The target is Snakin-1.

Target sequence (residues cited without a prefix): MKLIKVASALESPGALQPTVDCGNECSRRCADAGVQDRCLKYCGICCRLCKCVPSGTYGNKHECACYRDKLSSKGKPKCP

Starting antibody Fv (heavy chain H:, light chain L:, each numbered sequentially): VH: EVQLQESGPSLVKPSQTLSLTCSVTGDSITNNFWSWIRKFPGNKLEYMGYIKGKGKTGYHPSLKSRISITRDTSKNQYYLQLNSVTTEDTATYYCARAPTVYWGQGTSVTVSS VL: DIVLTQSPATLSVTPGDSVSLSCRASQSVEEFLHWYQQKSHESPRLLIKYASESLSGIPSRFSGSGSGTDFTLSINSVETEDFGMYFCQQAHGKLKTFGGGTKLEIK

In silico complex, binder last:
């Protein structure tokens, strides 16, 4: 179970939280995106499904397996 | 709660530089895209440009030679400079945060002799 | 530059009427199209994001549809507080553009 196994991740911005503010988390995640609205749309979808957003503005997807593993209809990573 | 407030002169003479400040509370200006938008007489809106997380900017092509958007992260403020203004730059100027689109109240700027 | 053309420029209606406002893009913006309302002496207010997504605090009589180049904002049973300007905005690329607006006014 990822929530229990990532106890240290609960202490970071990208870790699972009891309540996740997807608006704020995706605002941070997409703060340096090339195309803001595309980043925000897909971050929002993934955050609502996974209740987790990786730390930083890119990378760190190991912090959120659900977010890391979601695929688009074309088989590419869905979450920014 | 995120709040934005514009400040600056209400009257600027032609050929001068318009300088405006947006003061932001409730969020860090390094966390999003921070924009300037203006509304002309006749109710037309123009997206002027933005500054984003690492300080990179993007500008409307029609303004690119005259516009500068900068920031001071220690004051949590960002700025508009518009050089060589004409009467056609008379507008209400808004600062705004996307995507949820928090807007300032707007500041009216008249360019007149 | 992506040009957004809104029609009609002015729409005169009686409260209780249902109306549709059109926004057409010069090239596809996919679903990255937002709708704003601006009443006199107020800042713009986001009504619909991503063509059709509703927002908390916006009356359910407002809805959006479309994708690509053709978009519609629908107002079911216009109320007196709905009169004002309506703008579409594309956010497909790095820079956003607004349509010219539709004025919704009392007949």
């Amino acid at each position: 179970m990822k929530l229990i196994k990532v106890a240290s991740a609960l202490e970071s911005p990208g870790a699972l939280q009891p309540t996740v503010d997807c608006g704020n988390e995706c605002s941070r995640r997409c703060a340096d995106a090339g195309v803001q609205d595309r980043c925000l749309k897909y971050c929002g979808i993934c955050c609502r499904l996974c209740k987790c957003v990786p730390s930083g503005t890119y990378g760190n997807k190991h912090e959120c397996a659900c977010y890391r593993d979601k695929l688009s209809s074309k088989g590419k990573p869905k979450c920014p | 709660e995120v709040q934005l407030q514009e400040s600056g002169p209400s009257l600027v003479k032609p050929s001068q530089t318009l300088s405006l400040t947006c003061s932001v509370t409730g969020d860090s200006i390094t966390n999003n895209f921070w924009s300037w938008i203006r509304k002309f007489p006749g109710n037309k809106l123009e997206y002027m440009g933005y500054i984003k997380g690492k300080g990179k900017t993007g500008y409307h092509p029609s303004l690119k030679s005259r516009i500068s958007i900068t920031r001071d992260t220690s004051k949590n403020q960002y700025y508009l400079q518009l050089n060589s203004v004409t009467t056609e730059d008379t507008a209400t100027y808004y600062c705004a945060r996307a995507p949820t689109v928090y807007w300032g109240q707007g500041t009216s700027v008249t360019v007149s002799s | 530059d992506i040009v957004l053309t809104q029609s009609p420029a002015t729409l005169s209606v009686t409260p209780g009427d249902s109306v549709s406002l059109s926004c057409r893009a010069s090239q596809s913006v996919e679903e990255f199209l937002h709708w704003y309302q601006q009443k006199s002496h107020e800042s713009p207010r986001l009504l619909i994001k991503y063509a059709s997504e509703s927002l908390s605090g916006i009356p359910s009589r407002f809805s959006g549809s479309g994708s690509g180049t053709d978009f519609t904002l629908s107002i079911n049973s216009v109320e007196t507080e709905d009169f004002g300007m309506y703008f579409c905005q594309q956010a497909h690329g790095k820079l956003k553009t607004f349509g010219g607006g539709t004025k919704l006014e009392i007949k």

Every structure and binding effect here is a computed estimate, not a measurement.

Round 1. H:A98 hydrogen-bonds through its backbone to target Q36, L:Y50 bonds to D37's backbone and rests on D37 and K41, and L:G93 grazes V35. Would H:A98L/L:Y50R/L:G93W bind better or worse in the model than the reference, currently the starting design?

Prediction: Worse. Both bonds disappear, and the tryptophan finds no stable partner. Arginine keeps only the contact with K41, plausibly a poor neighbor for another positive charge, though no swap is isolated.

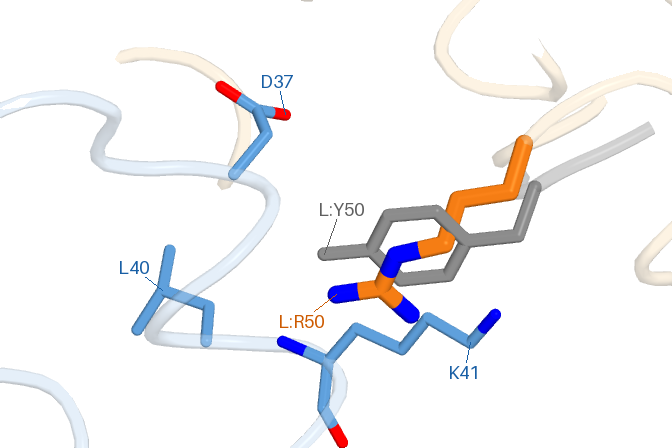
L:Y50R near target D37, L40 and K41, with the old side chain gray, the new orange and the target blue. Only one of the repeated predictions is pictured each time, with dashes for its possible hydrogen bonds; the text follows the consensus of the predictions, so the two can differ.

Round 2. H:K52 bonds to the backbone of D32 and A33, L:E31 forms a salt bridge with K41, and L:H92 brushes V35 and R38. True or false: H:K52S/L:E31D/L:H92N changes predicted binding very little.

Prediction: True. Serine gives up the lysine's bonds, aspartate keeps the bridge, and asparagine bonds to R38. Gains and losses may cancel, and the reference stays.

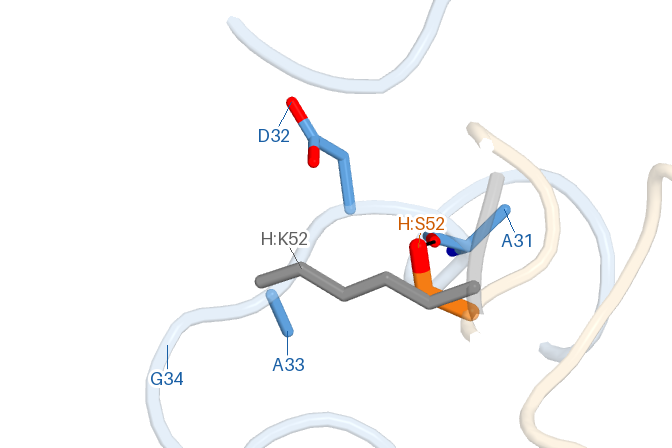
H:K52S near target A31, D32, A33 and G34.

Round 3. L:E31 both lies against K41 and pairs with its charge. Judge L:E31A: does modelled binding drop?

Prediction: No, it holds steady. Alanine makes no lasting contact, so the bridge seems dispensable, perhaps because water competes for both charges.

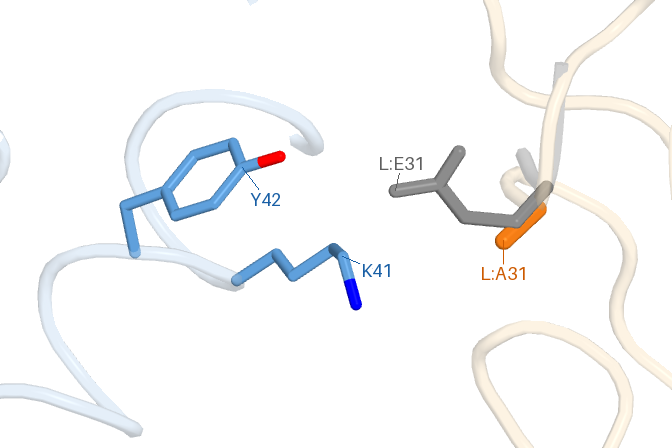
L:E31A near target K41 and Y42.

Round 4. H:N32 bonds to S27 and Q36, H:F33 rests on A31 and Q36, and L:Y50 spans D37 and K41. Would H:N32L/H:F33D/L:Y50E help or hurt predicted binding?

Prediction: It hurts greatly. Leucine packs but cannot replace the asparagine's bonds. Aspartate bonds to Q36 and glutamate bridges to K41, but they leave A31 and D37, respectively, and H:G53 loses its backbone bond to A31. The new polar contacts probably cannot repay these losses and the removal of two rings.

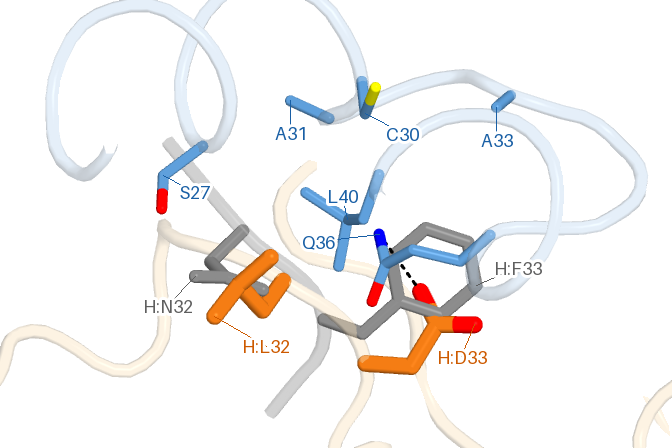
H:N32L/H:F33D near target S27, A31, Q36 and L40.

Round 5. H:K52 lies against D32 and bonds to the target loop's backbone. True or false: H:K52Y barely alters modelled binding.

Prediction: False; it deteriorates sharply. Tyrosine sits instead by S27, R28 and A31, and the antibody shifts, breaking bonds from H:N32, H:G53 and H:K54. The ring is probably too bulky beside this loop.

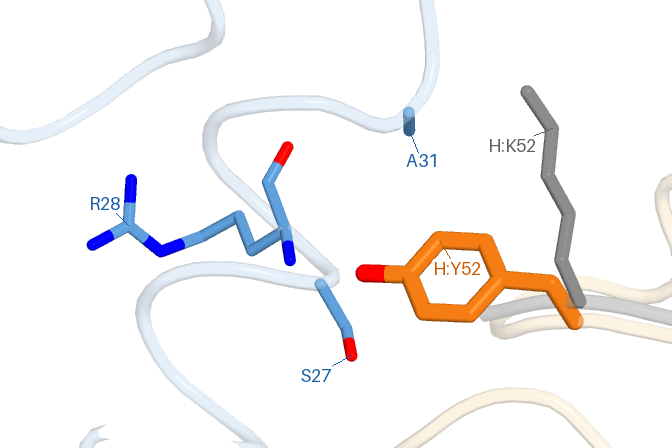
H:K52Y near target S27, R28 and A31, with the old binder laid onto the new pose.

Round 6. L:H92 only skims V35 and R38. Judge L:H92I: does predicted binding fall?

Prediction: No, it stays level. Isoleucine skims the same pair, suggesting a peripheral position where greasiness adds little.

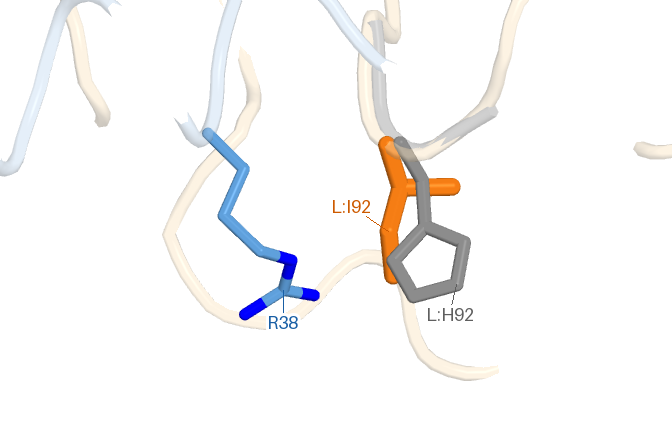
L:H92I near target R38.

Round 7. H:F33 covers A31 and Q36, H:P99 leans on L40, and L:K94 meets G34. Would H:F33Y/H:P99G/L:K94R make modelled binding better or worse?

Prediction: Neither. Tyrosine keeps the ring's contacts and adds a bond to A33's backbone. That may offset the looser contacts of glycine and arginine and the bonds lost by H:G53 and H:K54.

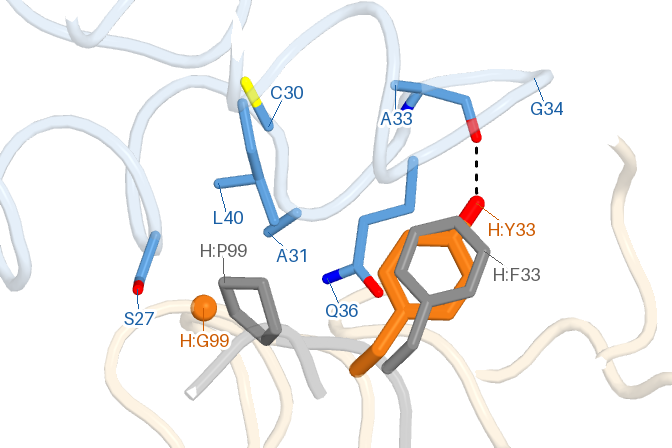
H:F33Y/H:P99G near target A31, A33, Q36 and L40.

Round 8. H:N31 has a backbone bond to S27, H:K52 holds D32 and A33, and L:F32 lies across D37, R38 and K41. True or false: H:N31T/H:K52R/L:F32L leaves predicted binding much the same.

Prediction: False; it weakens. Threonine disengages and leucine no longer reaches K41. Arginine bridges to D32, but the three neighboring bonds broken in round 5 break again. Bulk at H:52 is a suspect, though any of these swaps could contribute.

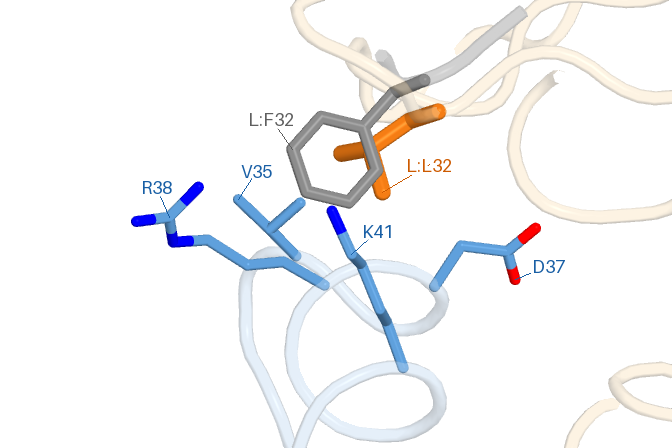
L:F32L near target V35, D37, R38 and K41.

Round 9. H:K56 has no stable target partner, H:A98 bonds to Q36, and H:P99 sits against L40. Judge H:K56R/H:A98G/H:P99G: does modelled binding drop?

Prediction: No, it climbs, and this variant becomes the reference. The contacts do not explain it: arginine stays unengaged, the glycines only graze the target, and H:K54 and L:K96 each lose a bond. Glycines may let the antibody's loop settle with less strain.

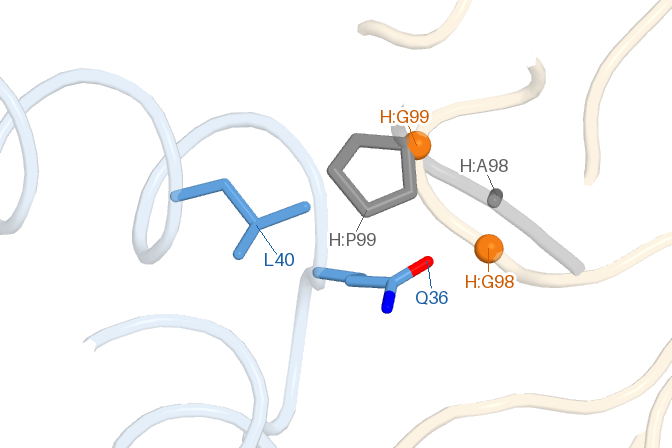
H:A98G/H:P99G near target Q36 and L40.

Round 10. H:K54 rests on D32, H:G98 brushes Q36, and L:Y50 lies on D37 and K41, now bonding to the backbone of both. Would H:K54S/H:G98N/L:Y50F strengthen or weaken predicted binding?

Prediction: Neither, so the reference stays. Serine bonds to D32 and asparagine to Q36. Phenylalanine gives up the bonds but covers D37, L40 and K41, hinting that the ring matters more than its hydroxyl.

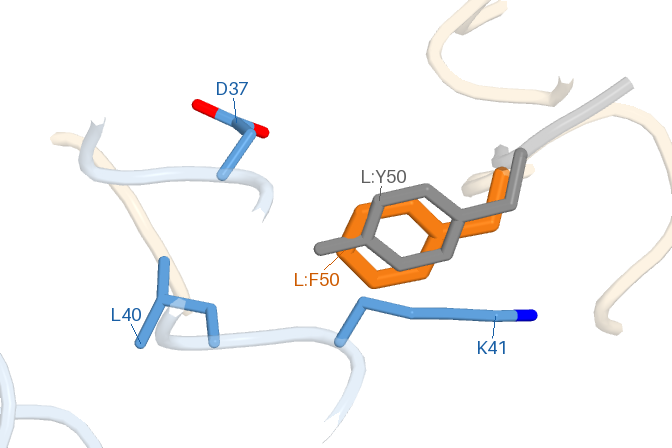
L:Y50F near target D37, L40 and K41.

Round 11. H:N31 bonds to S27, H:K54 touches D32, and H:G99 skims Q36 and L40. True or false: H:N31Y/H:K54H/H:G99V has little effect on modelled binding.

Prediction: False; it declines. Tyrosine trades the S27 bond for contact with R28, histidine stays on D32, and valine adds little contact. A less pliable loop could be responsible, but the swaps cannot be separated.

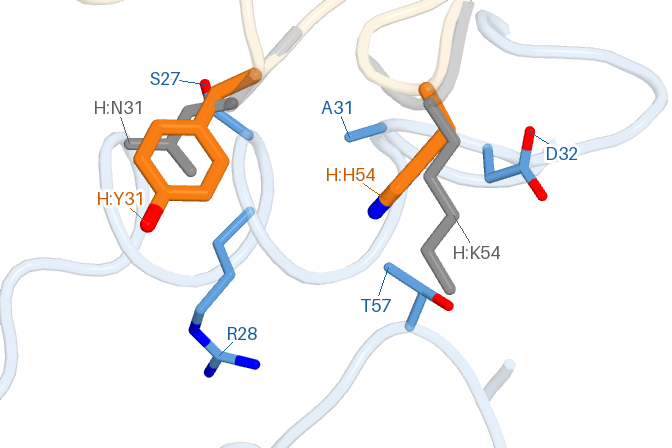
H:N31Y/H:K54H near target S27, R28, D32 and T57.

Round 12. H:F33 sets its ring against A31 and Q36. Judge H:F33H: does predicted binding suffer?

Prediction: No, it holds. Histidine keeps both contacts and bonds to the backbone of A31 and A33. A flat ring appears sufficient, and the extra bonds may merely replace bonds to water.

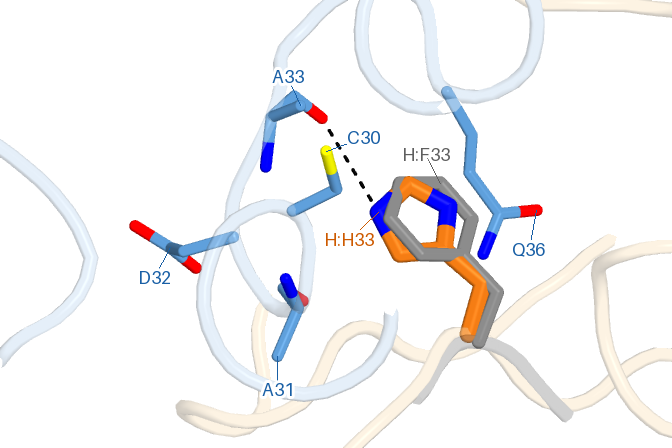
H:F33H near target A31, A33 and Q36.

Round 13. H:G98 grazes Q36, L:Y50 holds D37 and K41, and L:A91 nestles against D37. Would H:G98T/L:Y50F/L:A91G be better or worse for modelled binding?

Prediction: Neither. Threonine bonds to Q36 through both backbone and side chain, phenylalanine again covers D37, L40 and K41, and glycine loosens the contact with D37. The changes may balance out.

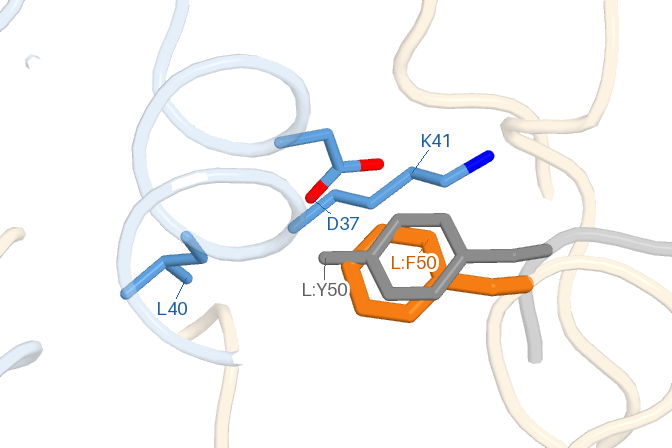
L:Y50F near target D37, L40 and K41.

Round 14. H:N32 bonds to S27 and Q36, H:G98 lies just beside Q36, and L:Y50 covers D37 and K41. True or false: H:N32G/H:G98D/L:Y50D hardly changes predicted binding.

Prediction: False; it falls steeply. Glycine forfeits both bonds, H:D98 forms none with the target, and L:D50 puts a negative charge close to D37. Repulsion and lost anchoring probably combine. As in round 4, H:N32 and L:Y50 go together, so their shares are unknown.

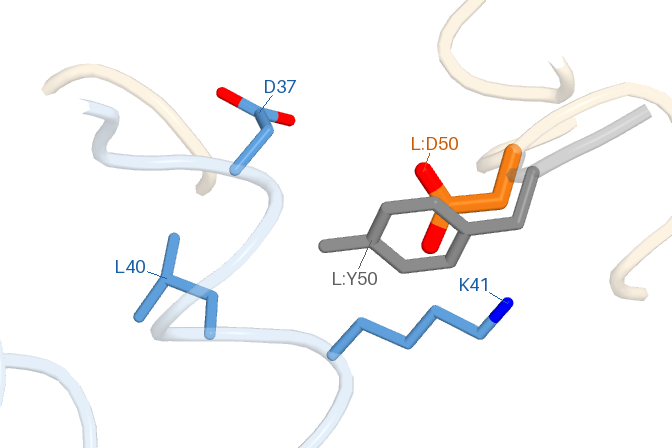
L:Y50D near target D37, L40 and K41.

Round 15. H:G98 makes only glancing contact with Q36. Judge H:G98A: does modelled binding drop?

Prediction: Yes. Alanine gains no firmer contact, and H:N31 loses its S27 bond. This lone reversal supports a role for H:G98 in round 9. Since asparagine and threonine are tolerated in combinations, a side chain here may need to earn its place by bonding to Q36.

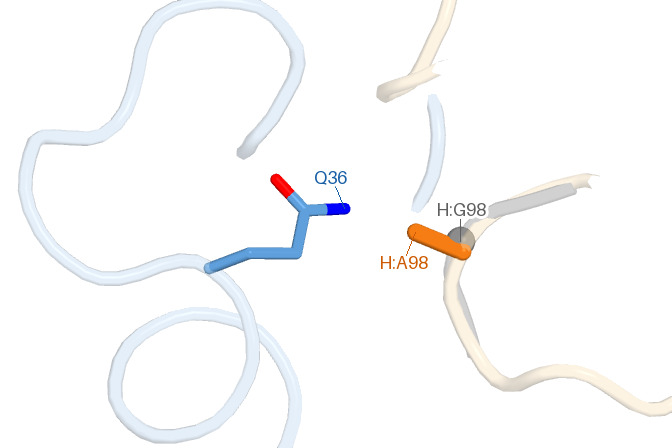
H:G98A near target Q36.

Round 16. L:G93 just reaches V35. Would L:G93Y improve or impair predicted binding?

Prediction: Neither. Tyrosine also only grazes V35, so its ring probably points away from the interface.

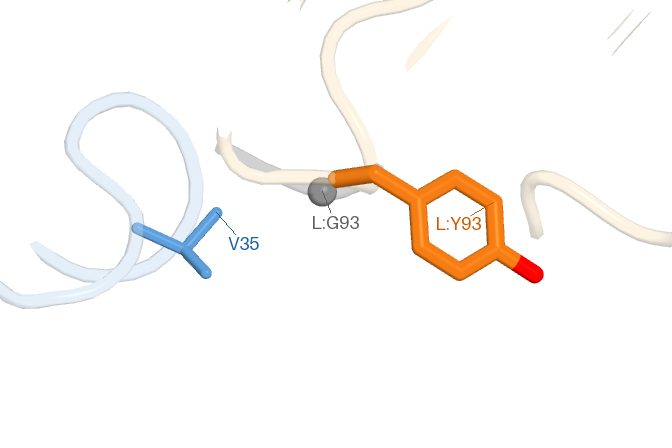
L:G93Y near target V35.

Round 17. In the reference, H:K52 rests on D32 and bonds to A33's backbone. True or false: H:K52S changes modelled binding very little.

Prediction: False; it improves, making this the new reference. Serine bonds to D32, H:F33 now touches D32, and H:R56 gains a salt bridge to it and a bond to its backbone. The shorter side chain probably admits the arginine, which is absent in round 2, where the same swap has different companions and brings no gain.

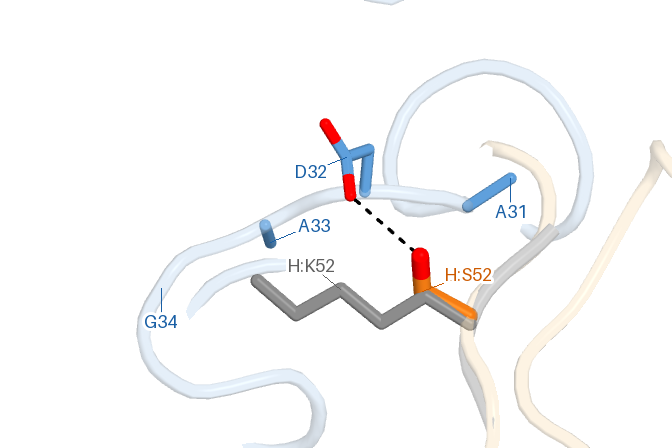
H:K52S near target A31, D32, A33 and G34.

The best design overall carries H:K52S/H:K56R/H:A98G/H:P99G and is predicted to bind better than the start, with a confidently modelled interface.

Final sequence: VH: EVQLQESGPSLVKPSQTLSLTCSVTGDSITNNFWSWIRKFPGNKLEYMGYISGKGRTGYHPSLKSRISITRDTSKNQYYLQLNSVTTEDTATYYCARGGTVYWGQGTSVTVSS VL: DIVLTQSPATLSVTPGDSVSLSCRASQSVEEFLHWYQQKSHESPRLLIKYASESLSGIPSRFSGSGSGTDFTLSINSVETEDFGMYFCQQAHGKLKTFGGGTKLEIK

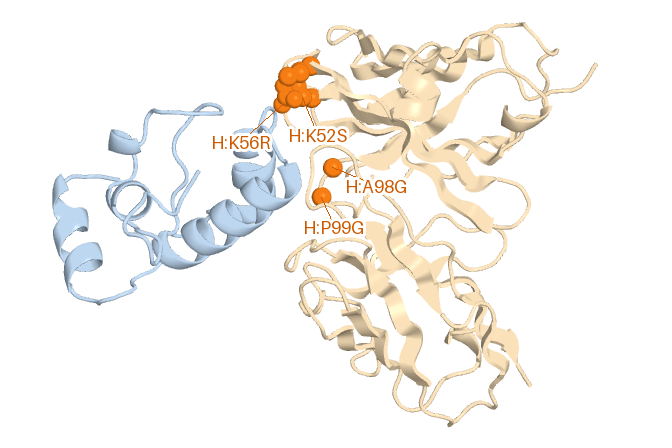
The whole final complex, with the target pale blue, the binder pale orange and side chains that differ from the start as orange spheres.

The predictions favor a binder that grips the target's A31–A33 loop and the helical face bearing Q36, D37 and K41. Around D32, they favor a small hydrogen-bonding residue at H:52 together with arginine at H:56. Over A31 and Q36, a ring at H:33 serves, whether phenylalanine, histidine or, in combination, tyrosine. Beside Q36 and L40, glycines at H:98 and H:99 do best, with neutral Q36-bonding side chains at H:98 apparently tolerated.

On less direct evidence, they favor keeping H:N32 for S27 and Q36, and aromatic rings at L:32 and L:50 over D37 and K41. L:H34 and L:K96 give D37 polar partners and L:E30 pairs with R38, though none of these three is varied. L:31, L:92 and L:93 appear to offer little gain.

The predictions argue against bulk at H:52, alanine at H:98 and, judging from combined swaps, a charged residue in place of the ring at L:50.